# Substitutions in a nanobody against a Maribacter DUF2007 protein

The target was a DUF2007 domain-containing protein from Maribacter: MDSTYKKVFGGNSIVARRIELLLKDNSIEPILKDESESARLAGFGTPLPDLIQIFVHKDEEIKALALINQLHKK

The starting nanobody, numbered sequentially along its chain, was: DVQLVESGGGSVQAGGSLRLSCAASGKNLIINQMGWFRQAPGKEREGVAAGQFLDGSTYYADSVKGRFTVSLDNAENTVYLQMNSLKPEDTALYYCAATRVYYADLLNLDNYDYWGQGTQVTVSS

Co-folded model of the target and the binder:
Amino acid sequence: MDSTYKKVFGGNSIVARRIELLLKDNSIEPILKDESESARLAGFGTPLPDLIQIFVHKDEEIKALALINQLHKK
Amino acid sequence: DVQLVESGGGSVQAGGSLRLSCAASGKNLIINQMGWFRQAPGKEREGVAAGQFLDGSTYYADSVKGRFTVSLDNAENTVYLQMNSLKPEDTALYYCAATRVYYADLLNLDNYDYWGQGTQVTVSS
Repeated sequence: MDSTYKKVFGGNSIVARRIELLLKDNSIEPILKDESESARLAGFGTPLPDLIQIFVHKDEEIKALALINQLHKK
Repeated sequence: DVQLVESGGGSVQAGGSLRLSCAASGKNLIINQMGWFRQAPGKEREGVAAGQFLDGSTYYADSVKGRFTVSLDNAENTVYLQMNSLKPEDTALYYCAATRVYYADLLNLDNYDYWGQGTQVTVSS
């Protein structure tokens, strides 16, 4: 991912879906990248753990991180 | 800017216990994952134990499972490491680390943005 977009989350798809909805509810459109499929296609043979990465535009990085942080503060 | 301050290191005989703590502070503080790493003389820095605030998940290196417990204090942005049944091979400089991002691989050094200066743990026979 180029420097215009910043990663704000990497984890399982259930938590990633929750974060996606949170960001969209706050007018941030995230980009989700499924790294599990890339590893499987590279021929590892066994399923890898569910791994979803979430990126946002750099101008929205701080807001997105703060919103995610609030999920566990209150 | 985030500052991490470790405390609780020291010397103990084998079989003993120590409790490390690390508090994060800074302007506009956002910390979502914290953990402990260690480096013994002549060795690479390695992951010990880490946790994430979102769901309370924790992960441990195989060498410390059952002996060490990591815990998080969300209100104080603080991580603790309770070290029981200490062995001489646990002797190392222990570093606190933190990141604003949630990563599935909790013990990957490259995923941590902020590091403390370390606290020495020495376990004698």

None of these binders was made or assayed, so all structures and binding effects are predictions.

1. The first mutant was I30V/Y102P. In the binder's CDR1, Ile30 lay against the target's helical Leu65, Ala66 and Asn69. In CDR3, Tyr102 touched target Phe9 and Ile68, hydrogen-bonded to His72 and paired its backbone with strand residue Gly10. The pair was predicted to be helpful and became the baseline. Val30 kept the helix contacts, Pro102 kept Phe9 and Gly10, and binder Asp55 reached target Val15. Proline may have stiffened the loop in a shape suited to backbone pairing, though its effect was not isolated.

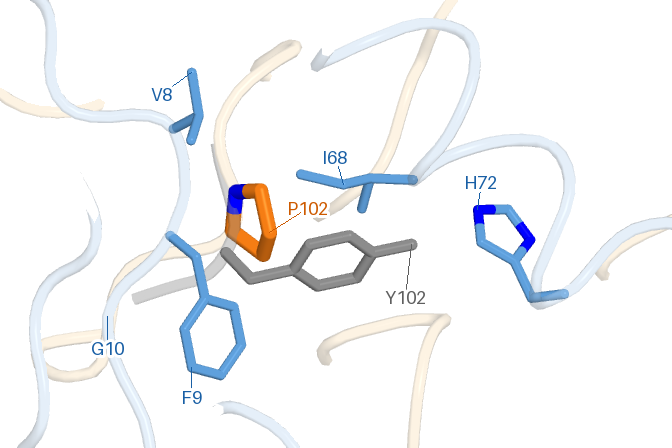
Y102P near target Val8, Phe9, Gly10, Ile68 and His72, with the old side chain gray, the new one orange and target residues blue. Throughout, dashed lines are the polar contacts of just the one model drawn; only those that persist from model to model count as bonds in the text.

2. L29F/R100S replaced Leu29, which grazed target Asn69, and Arg100, which formed a salt bridge with target Glu61 and leaned on Leu65. This was predicted to destabilize the complex severely. No reliable binding geometry emerged, plausibly because serine has neither arginine's charge nor its reach.

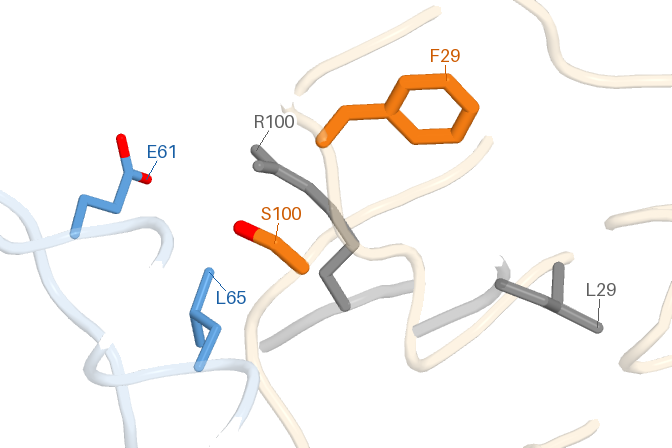
L29F/R100S with target Glu61 and Leu65.

3. P102Y/Y103E changed the proline beside target Phe9 and Gly10, along with Tyr103, which rested on target Lys7. It was predicted to be harmful, and the binder could not be placed with confidence. Glutamate might have paired with that lysine, so losing the proline's rigidity may have outweighed any attraction.

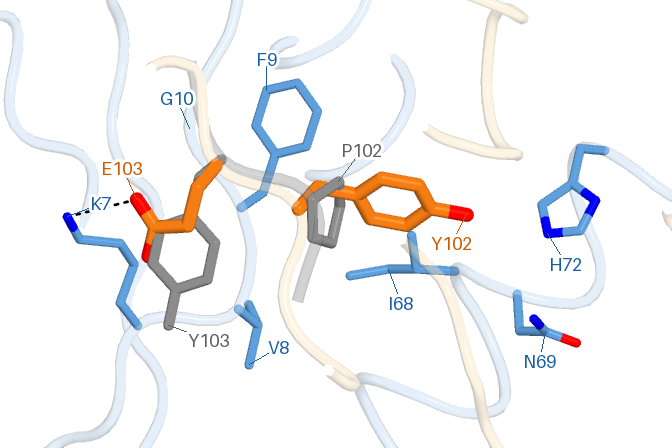
P102Y/Y103E with target Lys7, Phe9, Gly10 and His72.

4. V30S/I31E altered Val30, seated on target Leu65, Ala66 and Asn69, and Ile31, whose backbone hydrogen-bonded to Asn69. The prediction was a large destabilization, with no dependable pose. Making both side chains polar probably suited the partly hydrophobic helix face poorly.

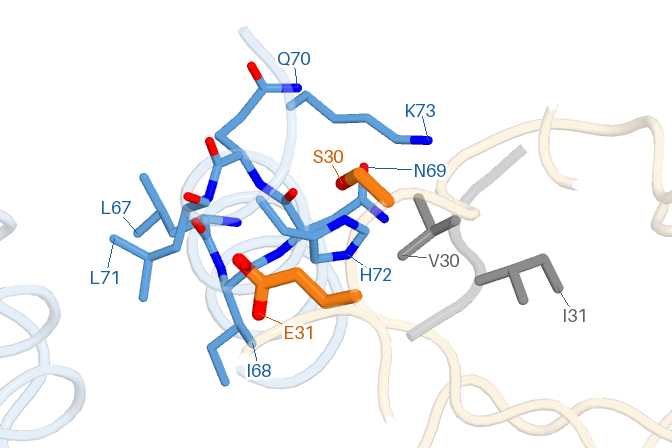
V30S/I31E laid onto the baseline pose, beside target residues Leu67 to Lys73.

5. In CDR2, L54M/D55T replaced Leu54, which nestled among target Phe9, Val15, Ile19, Ile68 and Leu71, and Asp55, which touched Val15. The substitutions were predicted to destabilize the complex. Their contacts were uncertain, but flexible methionine may have fitted that hydrophobic patch less well than branched leucine.

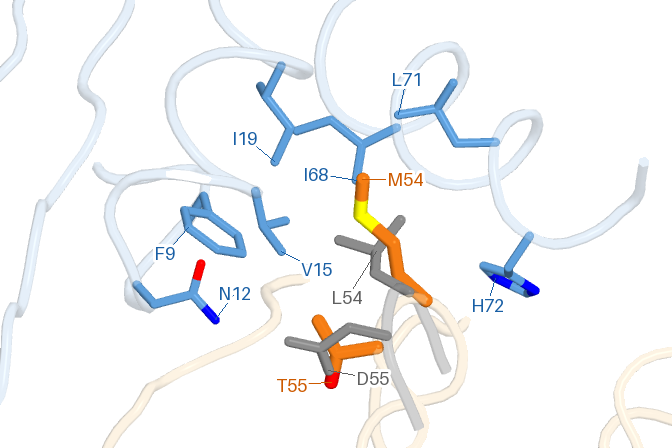
L54M/D55T with target Phe9, Val15, Ile19, Ile68 and Leu71.

6. Q52M/P102Y involved two residues near target Phe9 and Gly10: Gln52 only brushed them, whereas Pro102 engaged both. The mutant was predicted to be very harmful and had no convincing pose. A second setback with tyrosine at 102 was consistent with a preference for proline, although Met52 could have contributed.

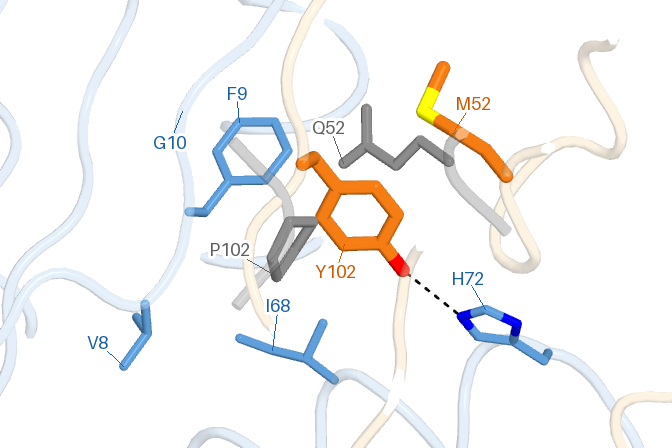
Q52M/P102Y with target Phe9, Gly10, Ile68 and His72.

7. F53P/A104G removed the Phe53 ring from target His72 and the methyl group from Ala104, whose backbone bonded to target Gly10. Strong destabilization was predicted, and the binder's placement was unresolved. Proline may have distorted CDR2, while glycine may have loosened the segment that paired with the target strand.

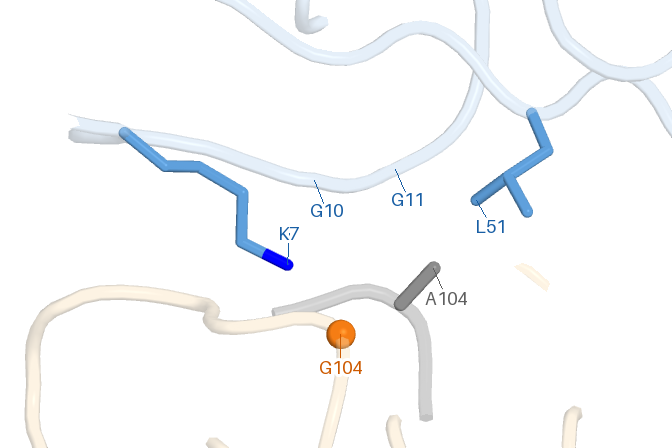
A104G with target Lys7, Gly10, Gly11 and Leu51.

8. Y103D/A104Y replaced the tyrosine lying on target Lys7 and the alanine paired with target Gly10. This mutant was predicted to stabilize the complex greatly and became the baseline, carrying V30 and P102 forward. Asp103 formed a salt bridge with Lys7 and touched Gly10, while Tyr104 kept the backbone bond and covered target Phe9, Gly11 and Val15. Binder Leu54 let go of Phe9 and Val15, and Asp55 of Val15, while framework Asn74 gained contacts with target His72 and Lys73. Charge pairing and burial of the new ring probably both helped, though they were introduced together.

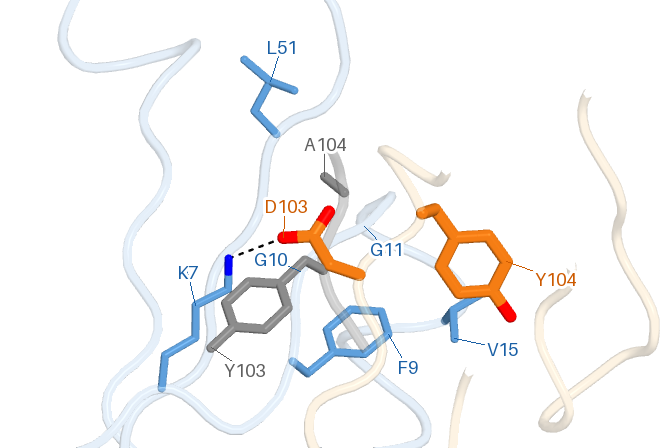
Y103D/A104Y with target Lys7, Phe9, Gly10, Gly11 and Val15.

9. N32G/F53W changed Asn32, which hydrogen-bonded to target Asn69 and His72, and Phe53, which lay on that histidine. The combination was predicted to be very harmful. Trp53 still met His72 and binder Leu54 regained target Phe9, but Gly32 made no lasting contact and binder Asn74 lost its hold on His72. A larger ring apparently could not make up for the missing hydrogen bonds.

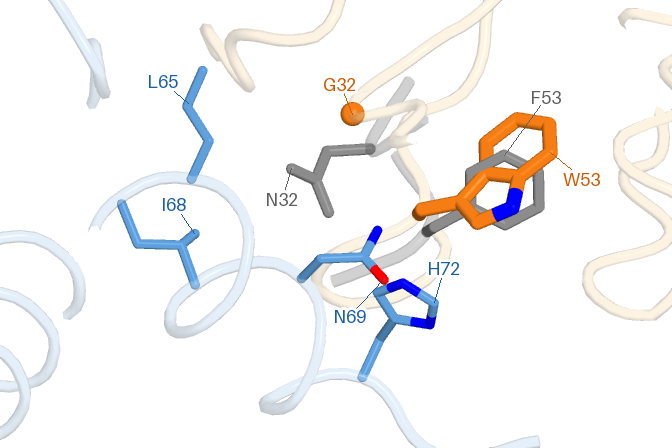
N32G/F53W with target Leu65, Ile68, Asn69 and His72.

10. P102Y/D103Y restored the starting tyrosines in place of Pro102, on target Phe9 and Gly10, and Asp103, paired with target Lys7. The complex was predicted to be much less stable, and no trustworthy pose was found. Giving up both the loop constraint and the salt bridge was the likely cost.

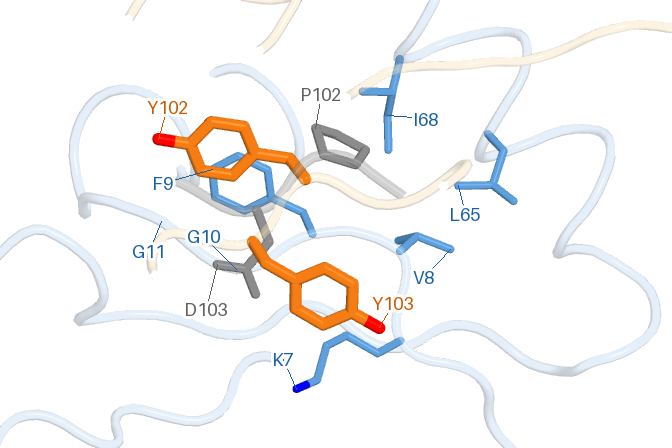
P102Y/D103Y with target Lys7, Phe9, Gly10 and Ile68.

11. V30Y/D103Y replaced Val30, by then touching target Leu65 and Asn69, and the aspartate paired with target Lys7. It was predicted to be strongly destabilizing. Tyr30 added target Ile62 and Ala66, while Tyr103 lay on Lys7 and Gly10 and hydrogen-bonded to target Gln53. However, the salt bridges to Lys7 and Glu61 both disappeared, and binder Tyr104 traded target Phe9 for Leu51. The extra packing seemed a poor exchange for the charge pairs.

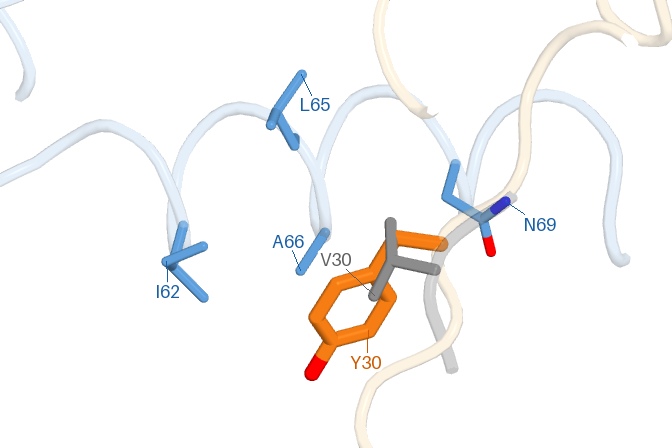
V30Y with target Ile62, Leu65, Ala66 and Asn69.

12. N32H/L54M altered Asn32, the hydrogen-bond partner of target Asn69 and His72, and Leu54, which in this baseline sat against target Leu71 and His72. Considerable harm was predicted, with no clear binding arrangement. The bulkier histidine may have been unable to reproduce asparagine's hydrogen-bond geometry, though methionine could share the blame.

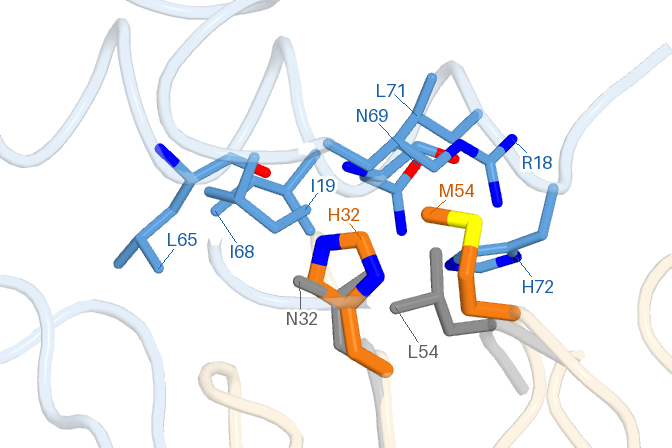
N32H/L54M laid onto the baseline pose, near target Ile19, Asn69, Leu71 and His72.

13. V30K/V101I changed two valines that shared target Leu65, with Val30 also touching Asn69 and Val101 also touching Lys7 and Val8. The pair was predicted to destabilize the complex markedly, and its contacts could not be assigned. Lysine may have brought charge too near the leucine, and isoleucine may have crowded the space between strand and helix.

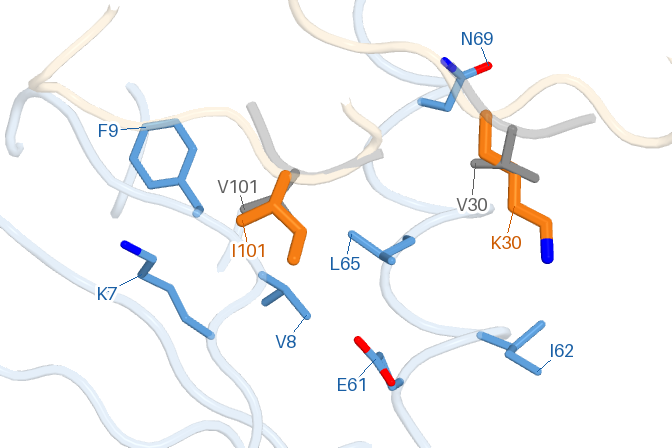
V30K/V101I with target Lys7, Val8, Leu65 and Asn69.

14. F53A/R100E trimmed the ring on target His72 and reversed the charge of Arg100, which engaged target Glu61 and Leu65. These substitutions were predicted to be highly harmful. Ala53 still touched His72, but Glu100 lost the salt bridge and only skimmed Leu65. CDR1 also lost packing on Leu65 and hydrogen bonds to Asn69 and His72, suggesting that repulsion from Glu61 may have loosened the binder along the helix.

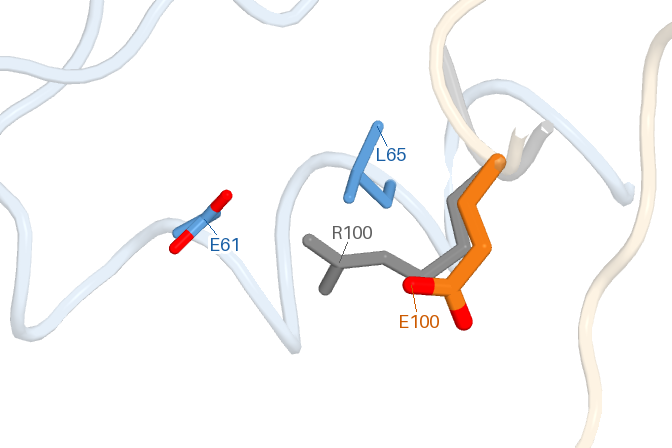
R100E with target Glu61 and Leu65.

15. I31H/N32A replaced Ile31, bonded through its backbone to target Asn69, and Asn32, bonded to both Asn69 and His72. A large loss of stability was predicted, and the pose was indeterminate. Alanine's side chain cannot hydrogen-bond, so the result fitted a need for Asn32 without clearing His31.

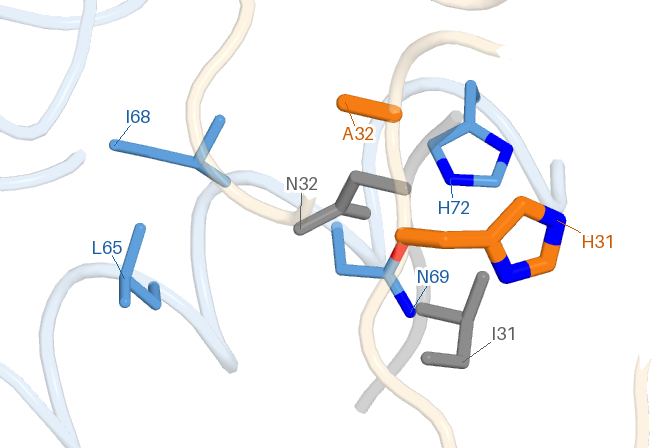
I31H/N32A with target Leu65, Ile68, Asn69 and His72.

16. L54Y/P102I enlarged Leu54, next to target Leu71 and His72, and exchanged the proline on target Phe9 and Gly10. This was predicted to be very harmful, leaving no credible pose. Tyrosine may have been too bulky at 54, and isoleucine, though hydrophobic, would not restrain the backbone as proline does.

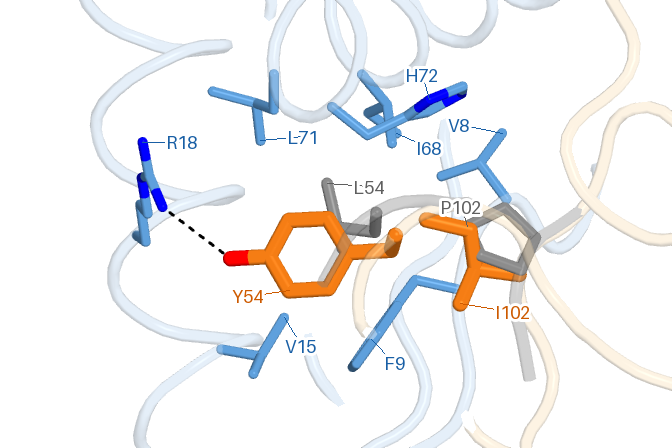
L54Y/P102I with target Phe9, Val15, Leu71 and His72.

17. D103S/Y104R changed the aspartate paired with target Lys7 and the tyrosine covering target Phe9, Gly11 and Val15. The mutant was predicted to destabilize the complex substantially. Ser103 scarcely reached Lys7 or Gly10, while Arg104 kept the Gly10 backbone bond but lay against target Leu51. Binder Leu54 returned to Phe9 and Val15, apparently without making up for the lost salt bridge and aromatic packing.

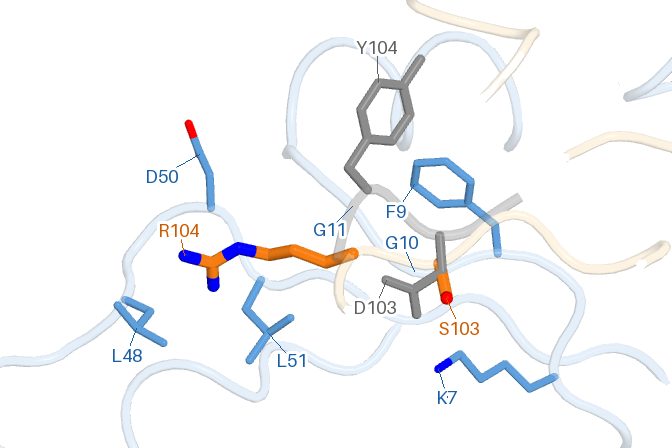
D103S/Y104R with target Lys7, Phe9, Gly10, Gly11 and Leu51.

The best design was mutant 8, carrying I30V/Y102P/Y103D/A104Y. It was predicted to form a much more stable complex than the starting nanobody, with moderate confidence in the modelled interface.

Its sequence was: DVQLVESGGGSVQAGGSLRLSCAASGKNLVINQMGWFRQAPGKEREGVAAGQFLDGSTYYADSVKGRFTVSLDNAENTVYLQMNSLKPEDTALYYCAATRVPDYDLLNLDNYDYWGQGTQVTVSS

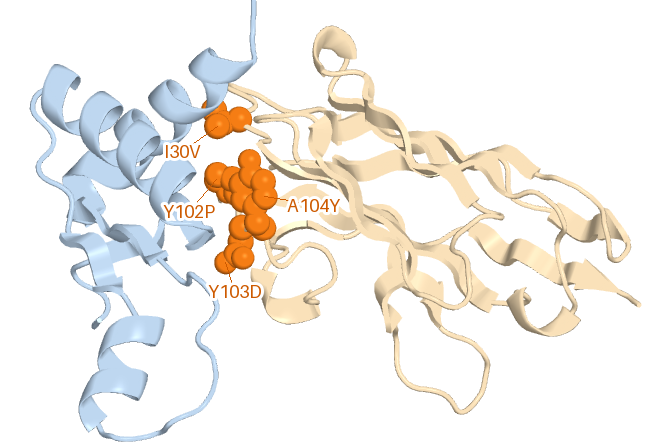
The final complex, with the target pale blue, the binder pale orange and the side chains that differ from the start as orange spheres.

The predictions favored a binder that held both the target's Lys7 to Gly11 strand and its Glu61 to His72 helical face. Along the strand, they favored a compact hydrophobic residue at binder position 101, proline at 102, aspartate at 103 to meet Lys7, and an aromatic ring at 104 over Phe9 and nearby Val15. The backbones of 102 and 104 paired with target Gly10.

Along the helix, they favored binder Arg100 opposite Glu61, a small hydrophobic residue at 30 against Leu65, and Asn32 hydrogen-bonding to Asn69 and His72. Binder Phe53 and Leu54 supplied packing around target Leu71 and His72, and framework Asn74 and Asn77 added hydrogen bonds at the helix end.

The changes to avoid, by these predictions, were breaking either salt bridge, replacing Asn32 or Pro102, and putting polar or charged side chains on the hydrophobic patches. Because every mutant carried two substitutions, each single-position preference remains an inference.